# Designing a minibinder against a Maribacter LytR/AlgR family response regulator

The target is a LytR/AlgR family response regulator transcription factor from Maribacter, possibly a single domain of it.

Target sequence: MKIDLVIVDDSTLWLSIAEKLAKAHPQVESVATFTDAMDAWIYLQVNSANVLMTDIEMPWMNGLSFLSMFGQKIHVISTSTKIGFKPLTAERGSIEFLSKPFSKVAFNQALEKVHKLIAHPQLT

Starting binder: STEAERKAEQAKKVAQLLGFYRDRVRTVRARMKQVREEGGDDAEEQLKKLENRERETRKKLKVHAKMVDPDLTDETIEKMLDEKLKQ

The two are predicted to dock like this:
Amino acid sequence: MKIDLVIVDDSTLWLSIAEKLAKAHPQVESVATFTDAMDAWIYLQVNSANVLMTDIEMPWMNGLSFLSMFGQKIHVISTSTKIGFKPLTAERGSIEFLSKPFSKVAFNQALEKVHKLIAHPQLT
Amino acid sequence: STEAERKAEQAKKVAQLLGFYRDRVRTVRARMKQVREEGGDDAEEQLKKLENRERETRKKLKVHAKMVDPDLTDETIEKMLDEKLKQ
């Protein structure tokens, strides 16, 4: 089973970079990008995606509250410039955390970790 | 699922949207209050930008709420948000 990825970040430059890295990853089937968290949330109500990569430090929005809107239905990778968010995102169900700036290698390793969970959903 | 279950799910999703947009509007209004209290040479410009941000936020709520429940009107959505802002 492959990754259908949604990426949320208010930086269009970062989204372009992340989109290119994700599309080059062999386990990624599709990528959709959003600069507004609620646009992404609406997209996810009508489209099948299994992974969300979201920035926690978006302006005019509480990123931790955003994580709480998904429950356990989607695998979440959180991104932030501040490592202090890592335990808070984990409390809200985030399974991986990428500290910005991150390398291509770190990005790919995060996707591989999530892919293993998708491939073996009955393993906890 | 039944028609009643479908309408209940729509109402739940609309309530989630309203809660998120209420919090977003509260954040903008808290910033407006701060700018008014601090003052400064650019306070009027900052307030105009914040007022526009609230206007755009309310506009987006109406678009998203109607995508979840197409029977909602702009007037009903605005009333629901204003009631949530009062608690």

All structures and effects on binding here are a prediction model's estimates, and none has been measured.

## Design 1: R24V

What happens when valine replaces Arg24 in the binder's first helix?

Prediction: The design is far more likely to bind, by the model, and becomes the current lead. Arg24 forms a salt bridge with the target's Asp36, whereas Val24 packs against the target's Trp60 and Met61. Binder Leu17 also gains contact with target Met38, while binder Lys60 loses its bridge to target Asp39. A compact nonpolar group probably suits this greasy patch better than a long, charged one.

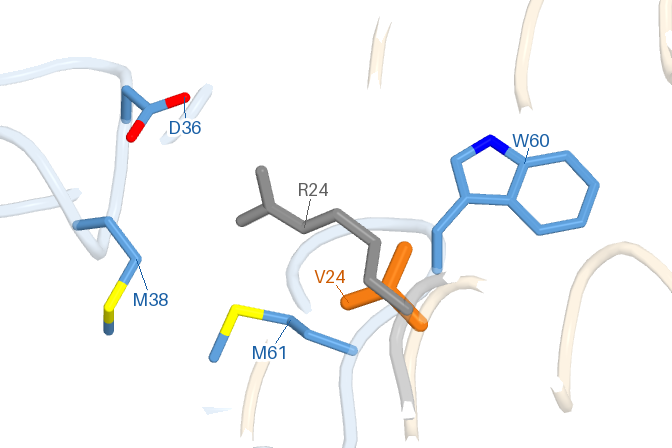
R24V beside target Asp36, Met38, Trp60 and Met61, with the old side chain gray, the new one orange and target residues blue. Only one of the repeated predictions is pictured each time, with dashes for its possible hydrogen bonds; the discussion ignores those that don't recur across predictions.

## Design 2: Y21W

How does tryptophan fare in place of the binder's Tyr21?

Prediction: Binding becomes far less likely, by the model. Tyr21, in the first helix, rests against the target's Met38, but with tryptophan there is no reliable placement of the binder. The larger ring system may not fit, or the tyrosine hydroxyl may matter.

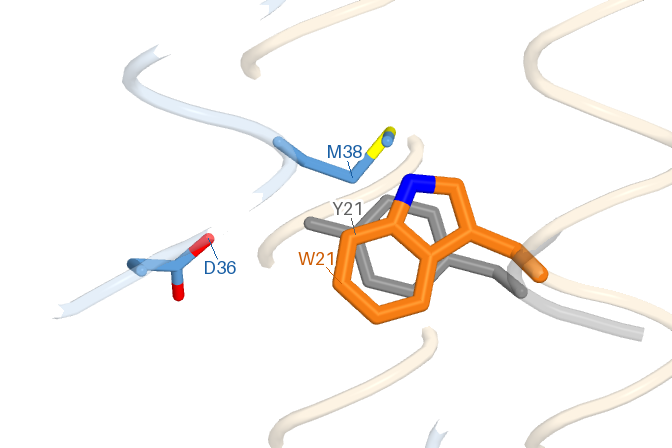
Y21W near target Asp36 and Met38.

## Design 3: D23H/V28I/R53Q/V68I

What follows from changing two positions in each binder helix?

Prediction: The model rates this design much less likely to bind and cannot dock it with confidence. In the current lead, Val28 and Arg53 lie against the target's Trp60, while Asp23 and Val68 only graze target Ser65 and Ile42, respectively. A disturbed fit around Trp60 is plausible, but no single change can be blamed.

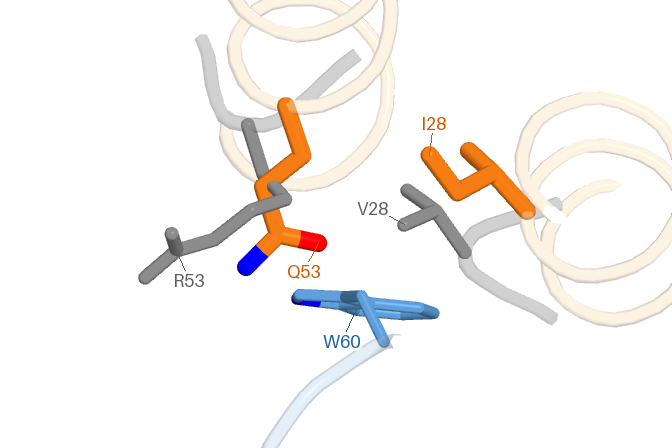
R53Q and V28I around target Trp60.

## Design 4: F20Q/D23A/L50V/H64R

Do these four changes help or hurt the current lead?

Prediction: They make it far less likely to bind, by the model, and leave its position uncertain. Binder Phe20 sits among the target's Met38, Met61, Phe66 and Met69, a hydrophobic cluster that should suit polar glutamine poorly. The binder also alters Leu50, against target Trp60, and His64, hydrogen-bonded to target Asp39, so the cause may be shared.

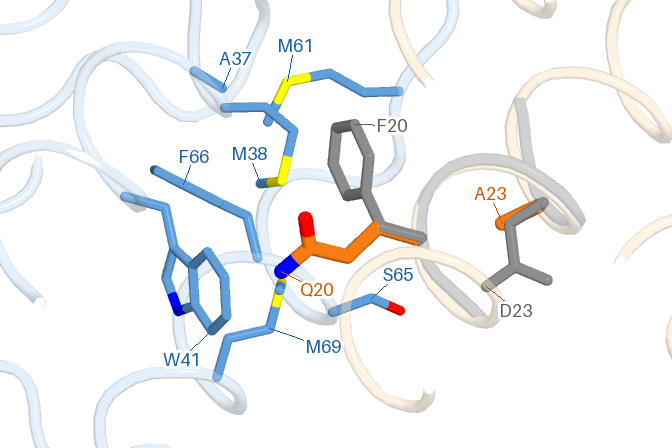
F20Q and D23A laid onto the earlier design's pose, near target Met38, Met61, Ser65, Phe66 and Met69.

## Design 5: K13H/V28L/R31K/K60S

What is the effect of three changes in the first helix and one in the second?

Prediction: By the model, the chance of binding falls sharply, and no dependable complex emerges. In the current lead, Lys13 touches the target's Trp41 and Gln45, Val28 and Arg31 touch its Trp60, and Lys60 pairs with its Asp36. Serine cannot keep that salt bridge, though any of the changes could contribute.

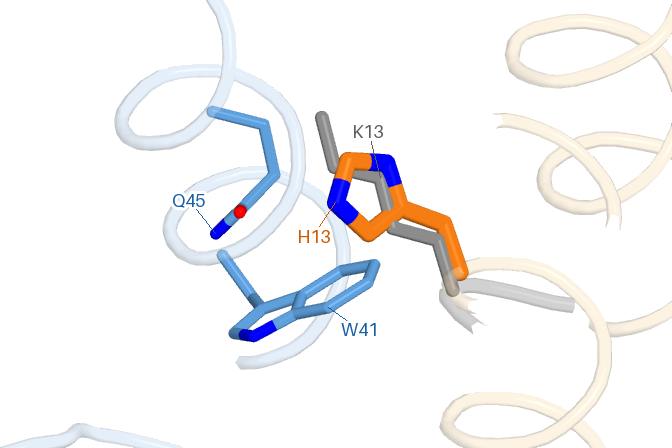
K13H beside target Trp41 and Gln45.

## Design 6: F20M/H64K

What if the binder trades two rings for flexible chains?

Prediction: This design is more likely to bind, by the model, and takes over as the current lead. Binder Met20 keeps phenylalanine's contacts with target Met38, Met61, Phe66 and Met69 and adds Ser65. In the second helix, Lys64 replaces histidine's hydrogen bond to target Asp39 with salt bridges to Asp36 and Asp39, while still lying against Met38 and Ile42. Adaptable packing and complementary charge could both help, but their effects are not separated.

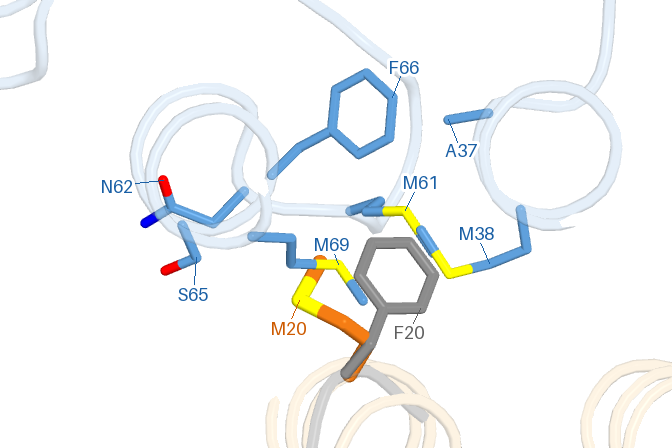
F20M among target Met38, Met61, Ser65, Phe66 and Met69.

## Design 7: Q16E/M20Y

How do glutamate and tyrosine do in the binder's first helix?

Prediction: The pair leaves the design less likely to bind, by the model. Glu16 touches the target's Trp41 just as glutamine does. Tyr20 stays in the hydrophobic cluster but misses target Ser65, and binder Val24 loses target Met61. The rigid ring may disturb neighboring packing, or the new negative charge may be unwelcome.

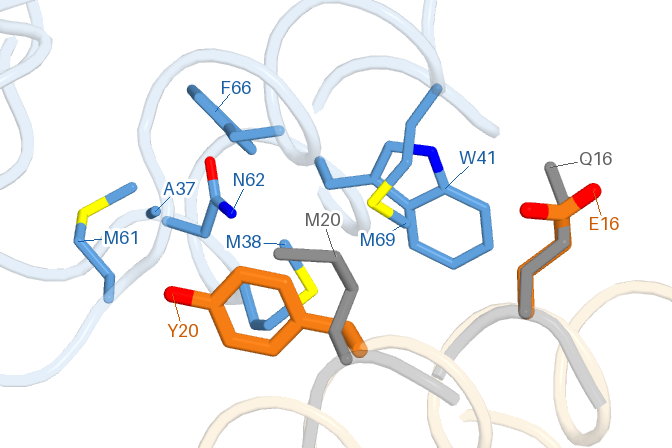
M20Y and Q16E near target Met38, Trp41, Met61, Phe66 and Met69.

## Design 8: E9R

Does reversing the charge at binder position 9 matter?

Prediction: The design is about as likely to bind as before, by the model, and the change is not kept. Neither glutamate nor arginine at this first-helix position touches the target consistently, which probably explains the indifference.

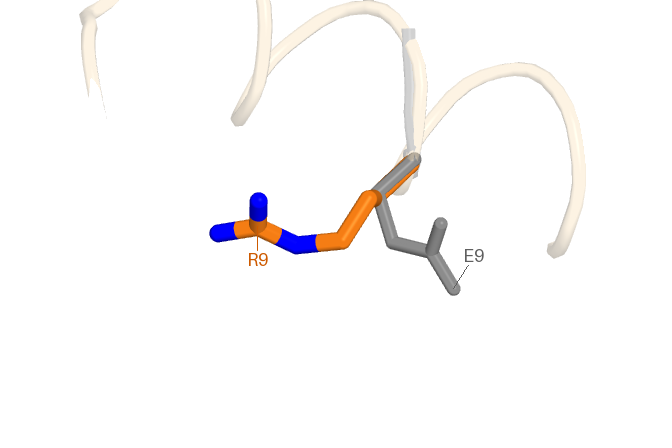
E9R, with no target residue close enough to be drawn.

## Design 9: Q16G/L17W/R53E/K64M

How does the binder respond to this mix of size and charge changes?

Prediction: It is much less likely to bind, by the model, which finds no convincing arrangement. Methionine cannot form Lys64's salt bridges to target Asp36 and Asp39. Glycine removes the side chain that meets target Trp41 and may loosen the helix, Trp17 adds bulk beside target Met38, and Glu53 reverses a charge next to target Trp60. Each is a possible cause.

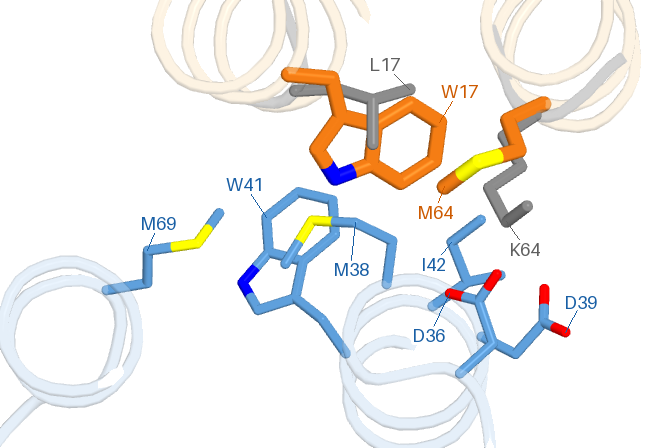
K64M and L17W laid onto the earlier design's pose, near target Asp36, Met38, Asp39, Trp41 and Ile42.

## Design 10: V68L

What does leucine do in place of Val68 in the binder's second helix?

Prediction: The model finds binding about equally likely, so the current lead stands. Valine touches the target's Ile42, while leucine here touches Trp41 instead. Exchanging one nonpolar contact for another appears to be an even trade.

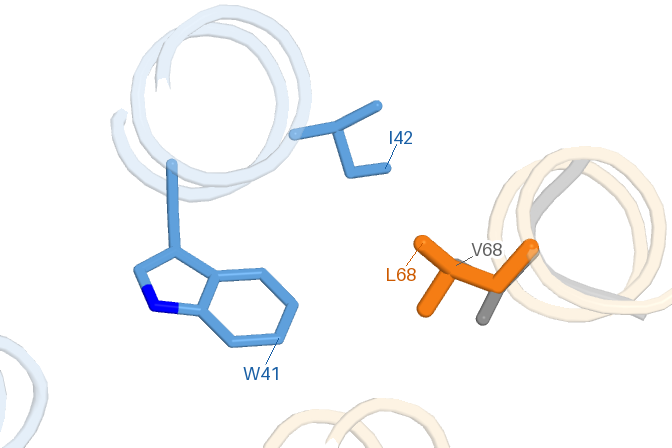
V68L beside target Trp41 and Ile42.

## Design 11: Q16W/L50A

What comes of enlarging one binder side chain and shrinking another?

Prediction: The result is far less likely to bind, by the model, with no trustworthy binding geometry. Tryptophan may crowd the spot where Gln16 meets target Trp41, and alanine is probably too short to reach target Trp60 as Leu50 does.

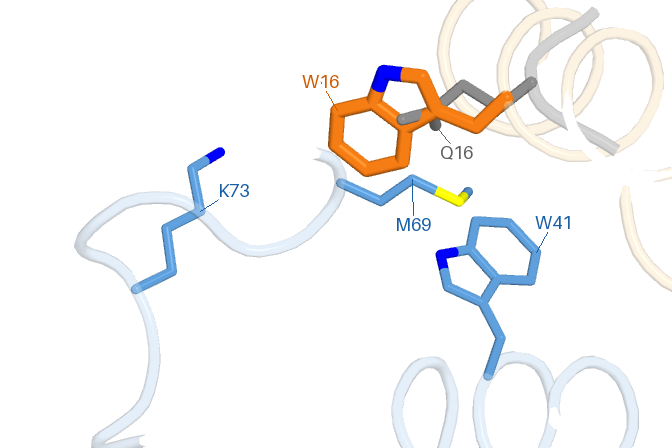
Q16W near target Trp41, Met69 and Lys73.

## Design 12: Q16F/K64H

What if histidine returns to binder position 64, alongside phenylalanine at 16?

Prediction: Binding is much less likely, by the model. Phe16 still meets target Trp41, but His64 offers a hydrogen bond to target Asp39 in place of lysine's salt bridges. Binder Lys60 regains its bridge to Asp39, yet binder Leu17, Met20 and Val24 lose target Met38, Ser65 and Met61, respectively. Weaker charge pairing and looser first-helix packing may both count.

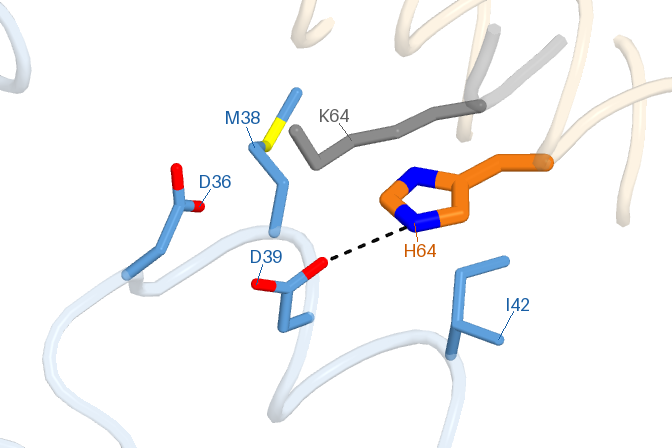
K64H near target Asp36, Met38, Asp39 and Ile42.

## Design 13: Q16M/V28I/L50M/V68W

How do four hydrophobic replacements affect the binder?

Prediction: Together they make it far less likely to bind, by the model. Met16 adds target Met69 to its Trp41 contact, Trp68 shifts from target Ile42 to Gln45 and Val46, and binder Lys13 gains a hydrogen bond to Gln45. Ile28 still lies against target Trp60, but Met50 hardly reaches it. The new contacts apparently cannot offset what is disturbed.

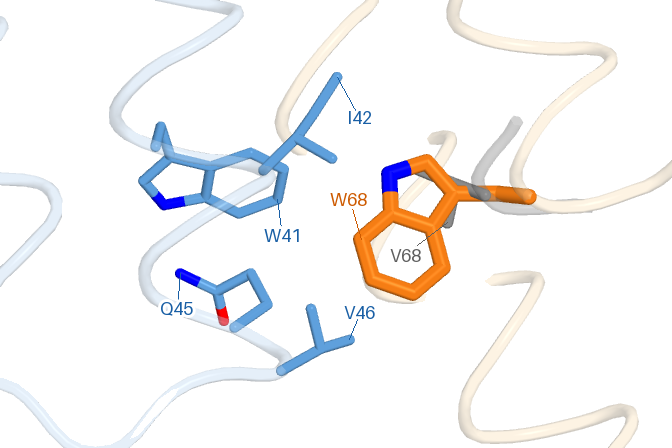
V68W near target Trp41, Ile42, Gln45 and Val46.

## Design 14: Q16N

What happens when the binder's Gln16 is shortened by one carbon?

Prediction: The model judges the design far less likely to bind. Asn16 keeps target Trp41 and adds Met69, and binder Leu17 gains target Ile42, so the contacts do not explain the drop. Asparagine's weaker preference for helices might contribute.

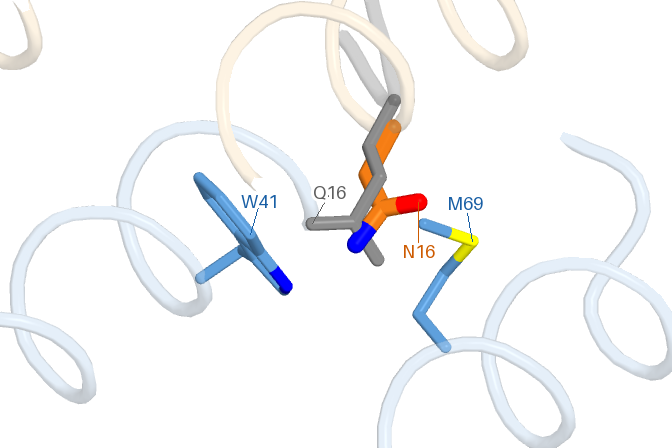
Q16N beside target Trp41 and Met69.

## Design 15: Q16H/R31V

How do histidine at 16 and valine at 31 fare in the binder's first helix?

Prediction: The likelihood of binding drops steeply, by the model, and the binder's placement is unresolved. Gln16 and Arg31 lean on the target's Trp41 and Trp60, respectively. Valine probably lacks arginine's reach, but losing glutamine could be enough by itself.

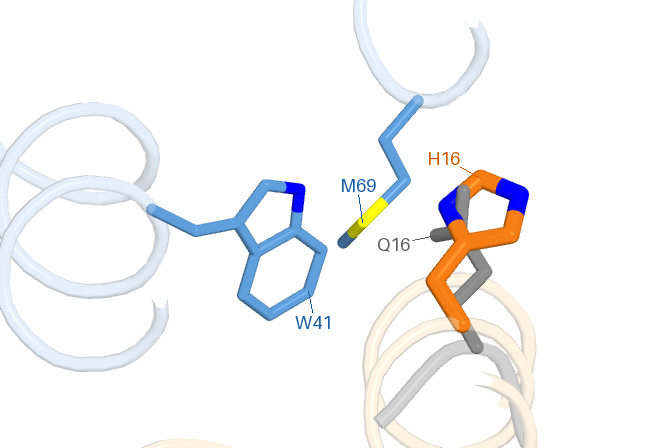
Q16H beside target Trp41 and Met69.

## Design 16: K13M/R53I/K62R/V68L

What do these four changes across both binder helices bring?

Prediction: The design is more likely to bind, by the model, and becomes the current lead. Met13 keeps lysine's contacts with target Trp41 and Gln45, and Ile53 keeps arginine's with target Trp60. Leu68 touches target Ile42 as valine does, position 62 has no lasting target contact either way, and binder Leu17 loses target Trp41. V68L alone makes little difference, so nonpolar groups beside the tryptophans are a plausible source of the gain, though neither is tested singly.

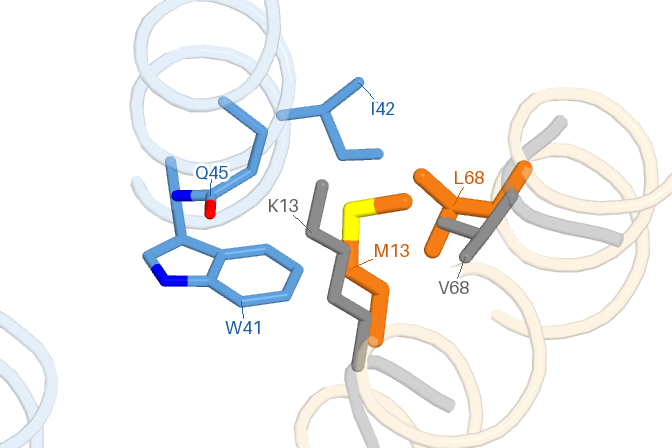
K13M and V68L near target Trp41, Ile42 and Gln45.

## The resulting binder

Design 16 is the best overall, carrying K13M/F20M/R24V/R53I/K62R/H64K/V68L. By the model, it is far more likely to bind than the starting binder, and its interface is predicted with confidence.

Final sequence: STEAERKAEQAKMVAQLLGMYRDVVRTVRARMKQVREEGGDDAEEQLKKLENIERETRKKLRVKAKMLDPDLTDETIEKMLDEKLKQ

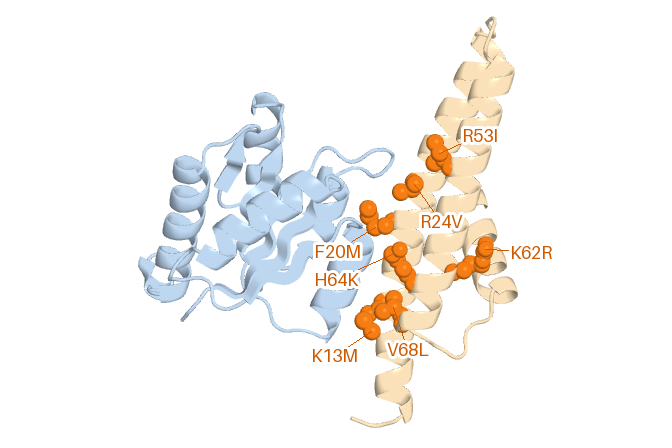
The final complex, with the target pale blue, the binder pale orange and side chains that differ from the start as orange spheres.

## What this target wants

The predictions favor nonpolar packing around the target's Trp60 and Met61. A small hydrophobic residue at binder position 24 has the clearest support, even at the cost of a salt bridge. Binder Thr27, Val28, Arg31, Leu50 and Ile53 complete the surroundings of Trp60.

The target's Met38, Met61, Phe66 and Met69 appear to suit a flexible hydrophobic chain at binder position 20, with Leu17 and Tyr21 also covering Met38. Target Asp36 and Asp39 are best met by positive charge from the second helix, through Lys60 and Lys64. Near target Trp41 and Ile42, the predictions favor binder Met13, Gln16, and valine or leucine at 68.

They argue against tryptophan at binder position 21 and against replacing Gln16: every design that replaces it fares worse, although only asparagine is tried alone. Designs that alter Leu50, Val28 or Arg31, or remove Lys60 or Lys64, also do poorly, always with other changes present. Extra contacts alone do not ensure a better prediction.